Designing a minibinder against ribosomal protein uL6

The target is uL6, a protein of the large subunit of the bacterial ribosome. Its site consists of two helices and the neighbouring strands and loops, with both nonpolar and charged side chains. The binder is a helical protein of 77 residues.

Target sequence: MSRIGKMPIEISDKVEVNLSGNEIKVKGPLGELSYTFSDKVEVKKEDNSVIVTPLNEQANALWGTTRAIINNMIIGVSKGYKKTLEINGVGYKFEVSGNKLILSIGYSHKVEMQVPAGLKAELDEKLKNVLHISGIDKQLVGEFASKVRAKKKPEPYKGKGIKYSDEHIRRKAGKTGGK

Starting binder: SANEEYARMVERIFEEQERVYRRALRENPDITEEELEDVLDDYYFEIDEAEHTETYWRVFFVIKEILMDEFEEMQRQ

The two are predicted to dock like this:
Amino acid sequence: MSRIGKMPIEISDKVEVNLSGNEIKVKGPLGELSYTFSDKVEVKKEDNSVIVTPLNEQANALWGTTRAIINNMIIGVSKGYKKTLEINGVGYKFEVSGNKLILSIGYSHKVEMQVPAGLKAELDEKLKNVLHISGIDKQLVGEFASKVRAKKKPEPYKGKGIKYSDEHIRRKAGKTGGK
Amino acid sequence: SANEEYARMVERIFEEQERVYRRALRENPDITEEELEDVLDDYYFEIDEAEHTETYWRVFFVIKEILMDEFEEMQRQ
Repeated sequence: MSRIGKMPIEISDKVEVNLSGNEIKVKGPLGELSYTFSDKVEVKKEDNSVIVTPLNEQANALWGTTRAIINNMIIGVSKGYKKTLEINGVGYKFEVSGNKLILSIGYSHKVEMQVPAGLKAELDEKLKNVLHISGIDKQLVGEFASKVRAKKKPEPYKGKGIKYSDEHIRRKAGKTGGK
Repeated sequence: SANEEYARMVERIFEEQERVYRRALRENPDITEEELEDVLDDYYFEIDEAEHTETYWRVFFVIKEILMDEFEEMQRQ
């Protein structure tokens, strides 16, 4: 069945949700986020849930997007989000220095990327070819991870490049590492 | 109005990415989650980042994640 049938968003423990006009604020152990939503959707807090309802029968995408943003905010401030990348290839590596991510990916020069405010980029403690990107804003985590991967997409047969990685690929036969 | 433009932008982004998503599933029925994310990322990189606002890209990546979640749900069934 479609996602249209999933109306209530669970408010997890330790997350405080406040609605004011067309603004929703969520506060949790990891921080706080706010979002101003369209007046074409209705957002209500009932008990331990947030309910997003379209005010127009033809606002299906807007309704789904608004629900997804709010759900992501609640999870983000409570659990956070993480994307994990793996780099493969002789001489290929990730390096992190302050707020910079430095890529050695086969060019005569290293590629530098600025880690956006609100994100943390960290090498795995054991696997030096594994990078963790984390933060409370799911969109920002996903966007940055996508940009890093794009710097050297994996080759079909040799596996050189940067790819998305879940720590246990066998488990991933059903899930991403960012949950 | 600004609200109407935002709503139309959301609908357009959803429609465009859903078309890419449906095409990927049709062309590769055994597609993995990693392969599908690669396809959606490739589509992202076809678009000039400078031609659109931060609001556009926020919506774009939310919709990408909605489609990835739909794929995961479909595989569980």

All structures and binding outcomes here are computed, not measured. Each mutant is made from the current lead, the best design so far, and compared with it.

1. Changing binder arginine 58 to glutamine gives unaltered computed binding. Both side chains rest against target Gln139 from the third helix, so this contact appears not to need a positive charge. The lead keeps arginine.

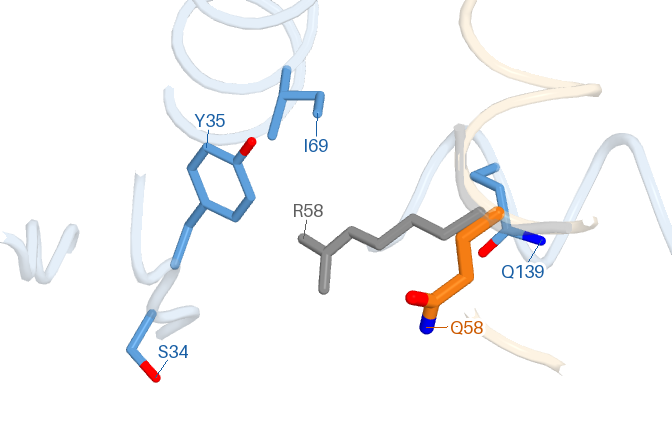
Arginine 58 to glutamine near target Ser34, Tyr35, Ile69 and Gln139, with the old side chain gray, the new one orange and target residues blue. These views use one predicted model apiece and draw its polar contacts as dashes; only those that persist from model to model count as bonds in the text.

2. With lysine 64 to arginine, also in the third helix, the predicted interface is neither stronger nor weaker. Lysine grazes target Tyr164, and arginine only brushes Tyr164 and Ser146. Lysine stays.

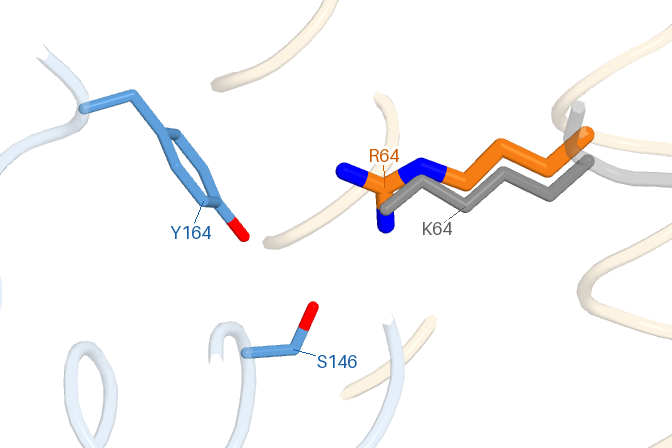
Lysine 64 to arginine, with target Ser146 and Tyr164.

3. When valine 62 to histidine is combined with aspartate 69 to isoleucine, the predicted interaction is strongly disfavoured. Binder Val62 lies against target Thr65 and Ile69, while Asp69 has no consistent partner. The mutant cannot be placed reliably. Histidine may crowd the target helix, but neither edit can be blamed alone, and both are dropped.

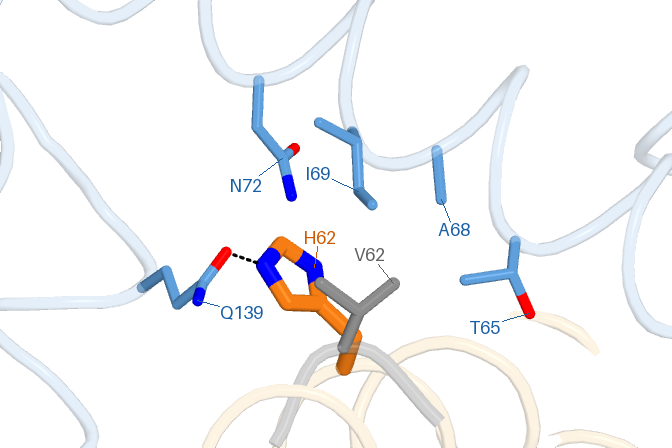
Valine 62 to histidine, with target Thr65, Ala68, Ile69, Asn72 and Gln139.

4. Phenylalanine 14 to tryptophan, together with glutamate 34 to glutamine, gives much tighter computed binding. In the first helix, tryptophan retains phenylalanine's contact with target Ala61, reaches Met1, and hydrogen-bonds to Thr65 and the Ala61 backbone. Its ring is larger and offers a hydrogen-bond donor. In the second helix, glutamine settles against target Tyr164 and Glu167, whereas glutamate only skims Lys163 and Tyr164. Salt bridges to target Lys83 and Arg149 are lost elsewhere. The gain belongs to the pair, which becomes the current lead.

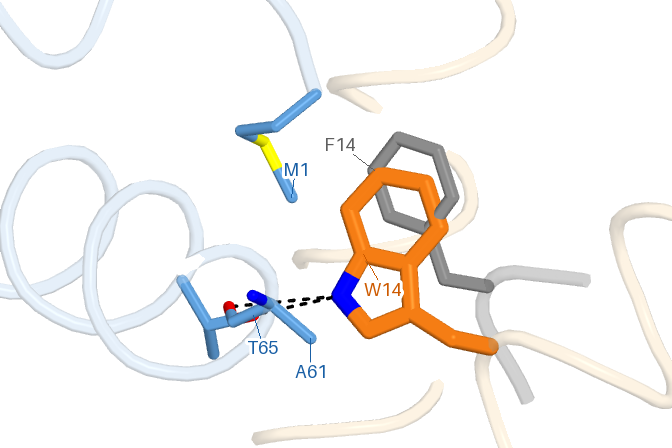
Phenylalanine 14 to tryptophan, with target Met1, Ala61 and Thr65.

5. Under asparagine 3 to aspartate, the modelled interface becomes stronger. At the start of the first helix, aspartate preserves hydrogen bonds to target Ser38 and the Asp39 backbone, and adds a salt bridge to Lys40. That attraction probably outweighs the nearby negative charge of Asp39. The edit is carried forward.

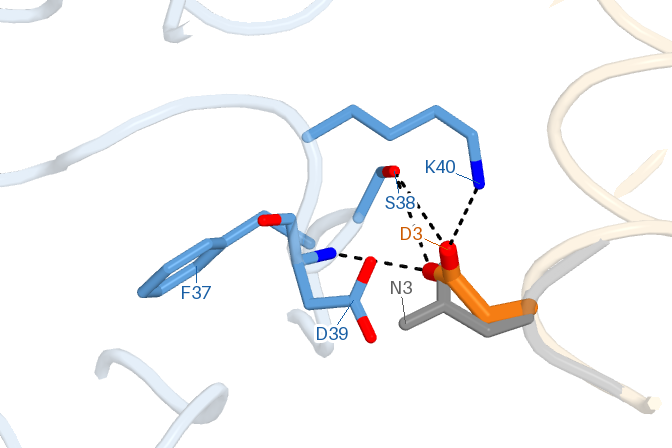
Asparagine 3 to aspartate, with target Phe37, Ser38, Asp39 and Lys40.

6. With valine 62 to threonine, the predicted interaction is unaffected. Threonine keeps target Ile69 and exchanges Thr65 for Ala68. It is nearly the shape of valine, which may explain why its hydroxyl is tolerated. Valine remains.

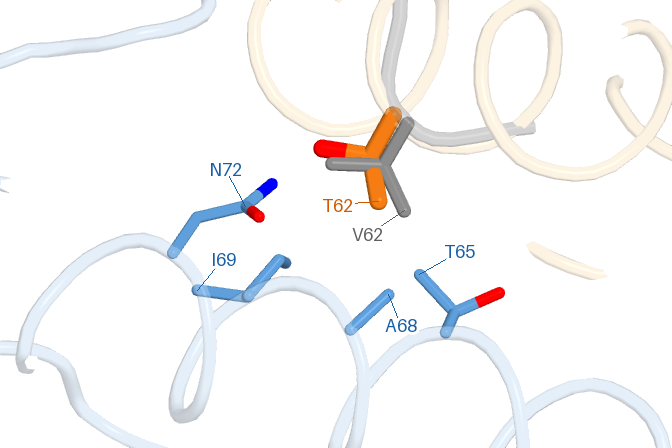
Valine 62 to threonine, with target Thr65, Ala68, Ile69 and Asn72.

7. Glutamate 18 to glutamine leaves computed binding about the same. Neither first-helix side chain engages the target consistently. Binder Trp14 loses its hydrogen bond to target Thr65, and binder Val59 moves against that residue, without a clear net effect. The edit is not kept.

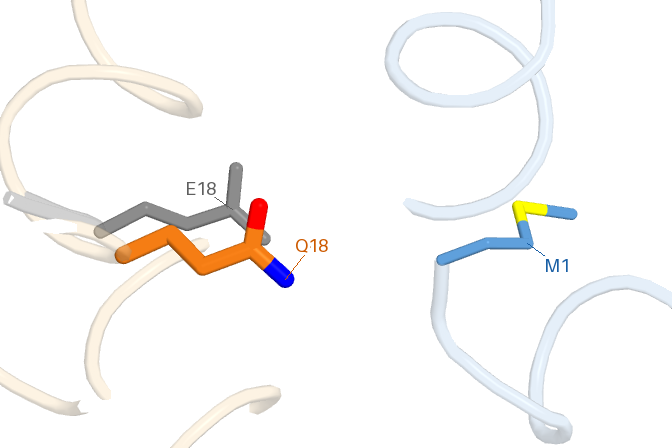
Glutamate 18 to glutamine, with target Met1.

8. Under glutamate 18 to arginine, the predicted interface neither gains nor loses strength. Arginine also finds no lasting partner, suggesting that charge here matters little to the target. Glutamate stays.

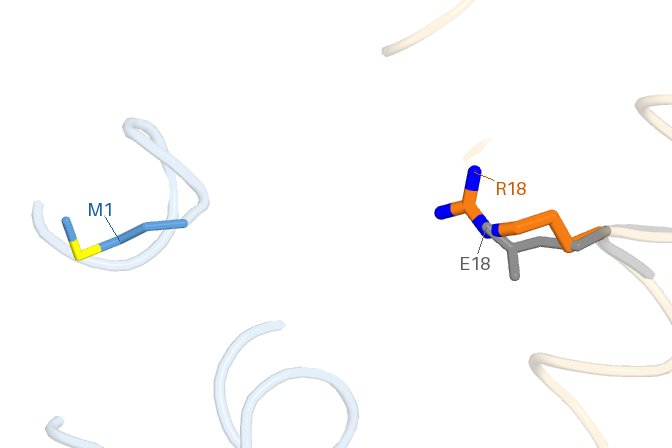
Glutamate 18 to arginine, with target Met1.

9. Returning glutamine 34 to glutamate disfavours the modelled interaction. Contacts with target Tyr164 and Glu167 give way to a glancing touch on Ile169. Repulsion from Glu167 is a plausible cause. This reversal shows that glutamine contributes on its own, though it leaves the share of binder Trp14 unknown. Glutamine is retained.

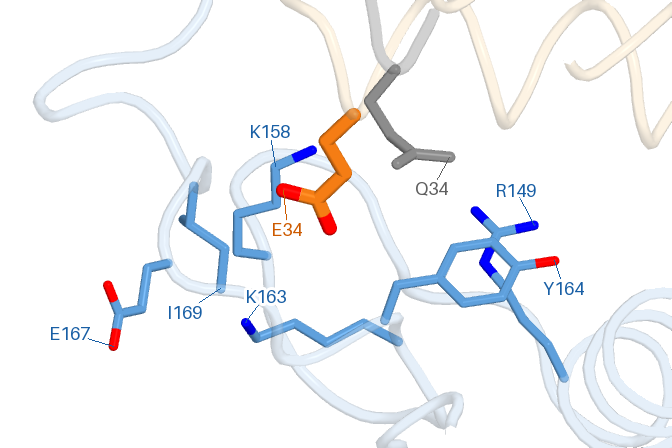
Glutamine 34 to glutamate, with target Arg149, Lys158, Lys163, Tyr164, Glu167 and Ile169.

10. For valine 62 to isoleucine, the computation gives weaker binding. Both touch target Thr65 and Ile69, so the contacts do not explain the loss. Limited room would fit the tolerance of threonine and the poor showing of the histidine-containing mutant. The lead keeps valine.

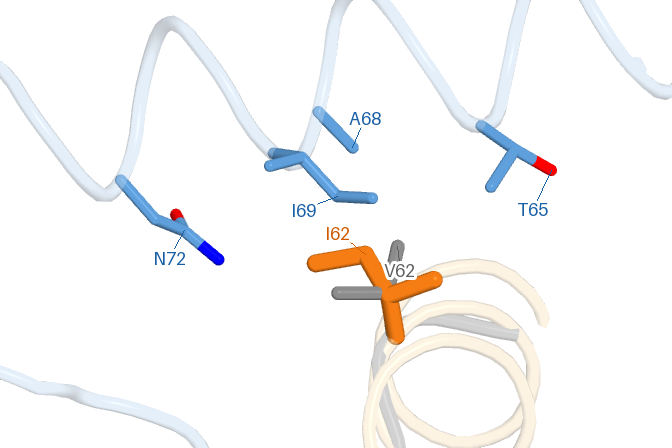
Valine 62 to isoleucine, with target Thr65, Ala68, Ile69 and Asn72.

11. Glutamate 4 to glutamine makes the predicted interface neither stronger nor weaker. Either side chain only grazes target Lys40 from the first helix, unlike binder Asp3, which forms a salt bridge with it. The edit is set aside.

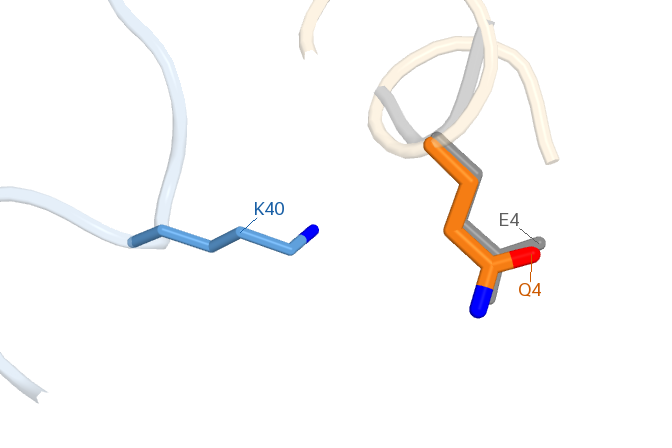
Glutamate 4 to glutamine, with target Lys40.

12. In the aspartate 30 to glutamine mutant, the modelled interaction is unaffected. This loop residue hydrogen-bonds to target Arg170 through its backbone, which either amino acid can supply. Aspartate stays.

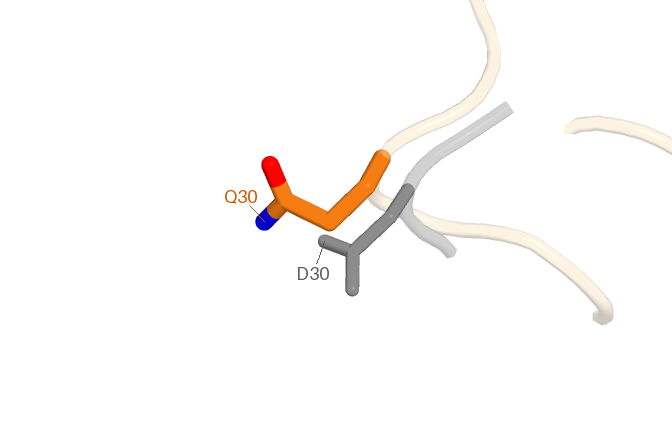
Close-up of aspartate 30 to glutamine.

13. Isoleucine 63 to lysine gives far weaker computed binding. Isoleucine makes only marginal contact with target Thr65, yet the mutant has no dependable placement. That contact hardly explains the result; lysine may instead disturb the nonpolar packing that positions the third helix. The edit is discarded.

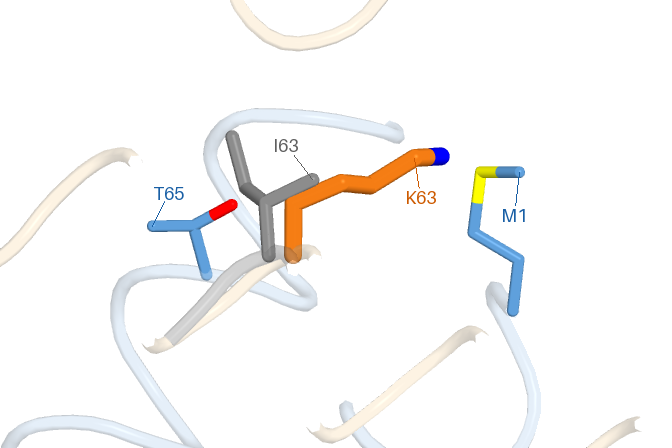
Isoleucine 63 to lysine, laid onto the earlier design's pose, with target Met1 and Thr65.

14. Under isoleucine 66 to glutamate, the predicted interface becomes much weaker. Isoleucine, in the third helix, nestles against target Ile4 and Ala68, while glutamate holds no stable contact. The binder shifts, losing hydrogen bonding to target Thr65 and a salt bridge to Lys147. A carboxylate is probably ill suited to this nonpolar patch. Isoleucine stays.

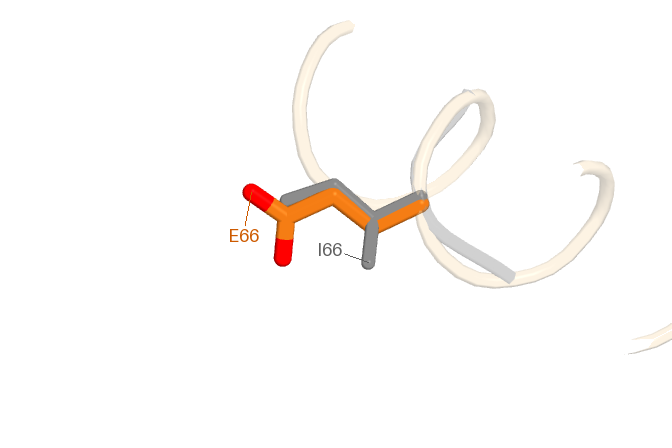
Isoleucine 66 to glutamate, with the old binder laid onto the new pose.

15. With glutamate 49 to histidine, the computed interaction is essentially unaffected. This loop glutamate forms a salt bridge with target Lys147 but also lies near Glu143. Histidine engages neither, so the lost attraction and relieved repulsion may cancel. The lead is unchanged.

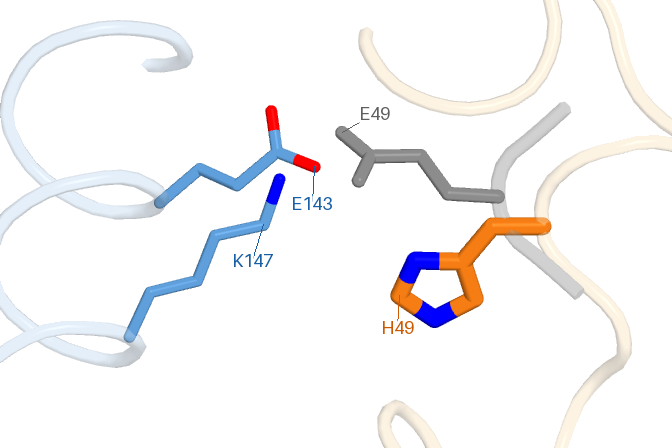
Glutamate 49 to histidine, with target Glu143 and Lys147.

16. Phenylalanine 45 to serine yields much weaker predicted binding. The ring reaches from the second helix to cover target Lys147 and Ala150, whereas serine scarcely reaches Ala150 and Lys153. The binder repositions, losing links to target Glu143, Arg170 and Thr65 while gaining others at Lys83 and Tyr164. The ring's nonpolar bulk probably anchors this helix, and it is retained.

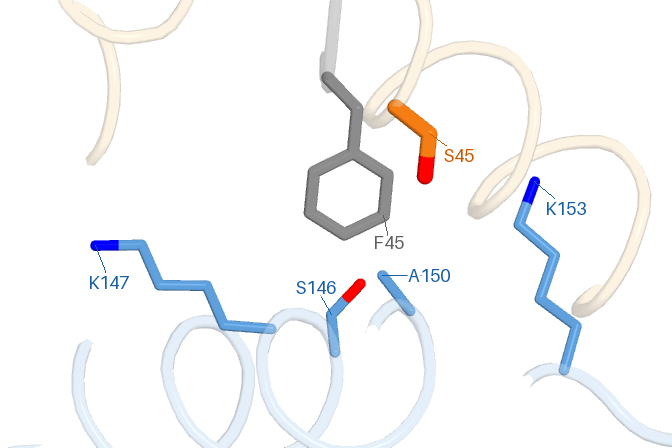
Phenylalanine 45 to serine, with target Ser146, Lys147, Ala150 and Lys153.

17. Under tryptophan 57 to arginine, the modelled interface grows stronger. Tryptophan only skims target Gln139 and Glu143 from the third helix. Arginine lies along Gln139, Leu140 and Glu143 and forms a salt bridge with Glu143. A flexible, positive side chain seems to suit this acidic spot, and the mutant becomes the current lead.

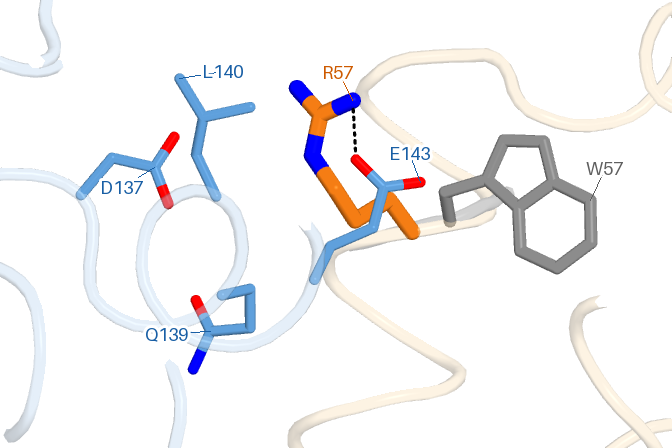
Tryptophan 57 to arginine, with target Asp137, Gln139, Leu140 and Glu143.

18. With arginine 57 to lysine, the predicted interaction is about the same. Lysine preserves the salt bridge to target Glu143 and the Leu140 contact, though it leaves Gln139 and approaches the like charge of Lys147. This supports positive charge as the useful feature. Arginine stays.

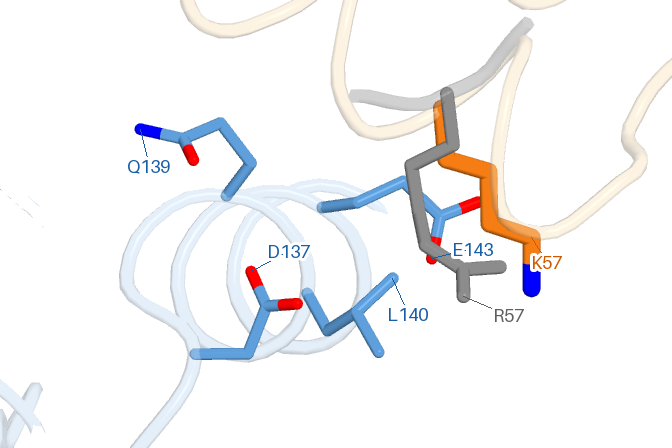
Arginine 57 to lysine, with target Asp137, Gln139, Leu140 and Glu143.

The best design is mutant 17, which carries asparagine 3 to aspartate, phenylalanine 14 to tryptophan, glutamate 34 to glutamine and tryptophan 57 to arginine. Its interface is modelled with confidence, and its predicted binding is far better than that of the starting binder.

Final binder: SADEEYARMVERIWEEQERVYRRALRENPDITEQELEDVLDDYYFEIDEAEHTETYRRVFFVIKEILMDEFEEMQRQ

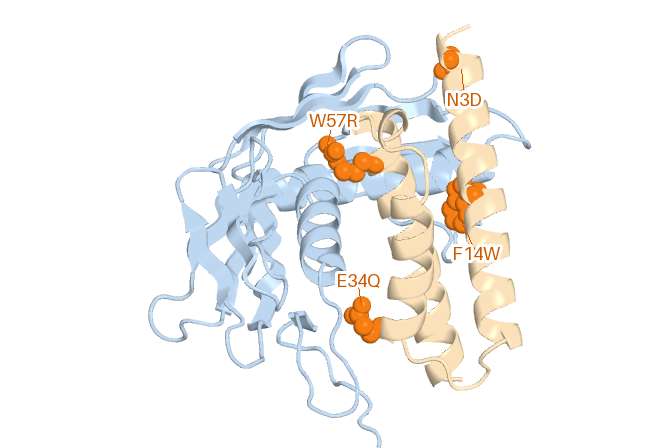
The final complex, with the target pale blue, the binder pale orange and side chains that differ from the start as orange spheres.

Against this target, the predictions favour nonpolar anchors bordered by well-matched polar groups. On the binder, that means a large nonpolar side chain such as phenylalanine at 45, isoleucine at 63 and 66, and a compact valine or threonine at 62. Tryptophan at 14 fits against target Ala61 and Thr65, although it is tested only in a pair. Binder Tyr6, Val10, Tyr44 and Phe61 also line the interface but are never varied.

Among polar positions, the predictions favour aspartate at 3 facing target Lys40, neutral glutamine at 34 beside target Glu167, and arginine or lysine at 57 facing target Glu143. Binder positions 4, 18, 30, 49, 58 and 64 tolerate the edits tried. The predictions argue against lysine at 63, glutamate at 34 or 66, extra bulk at 62, and a small polar residue at 45.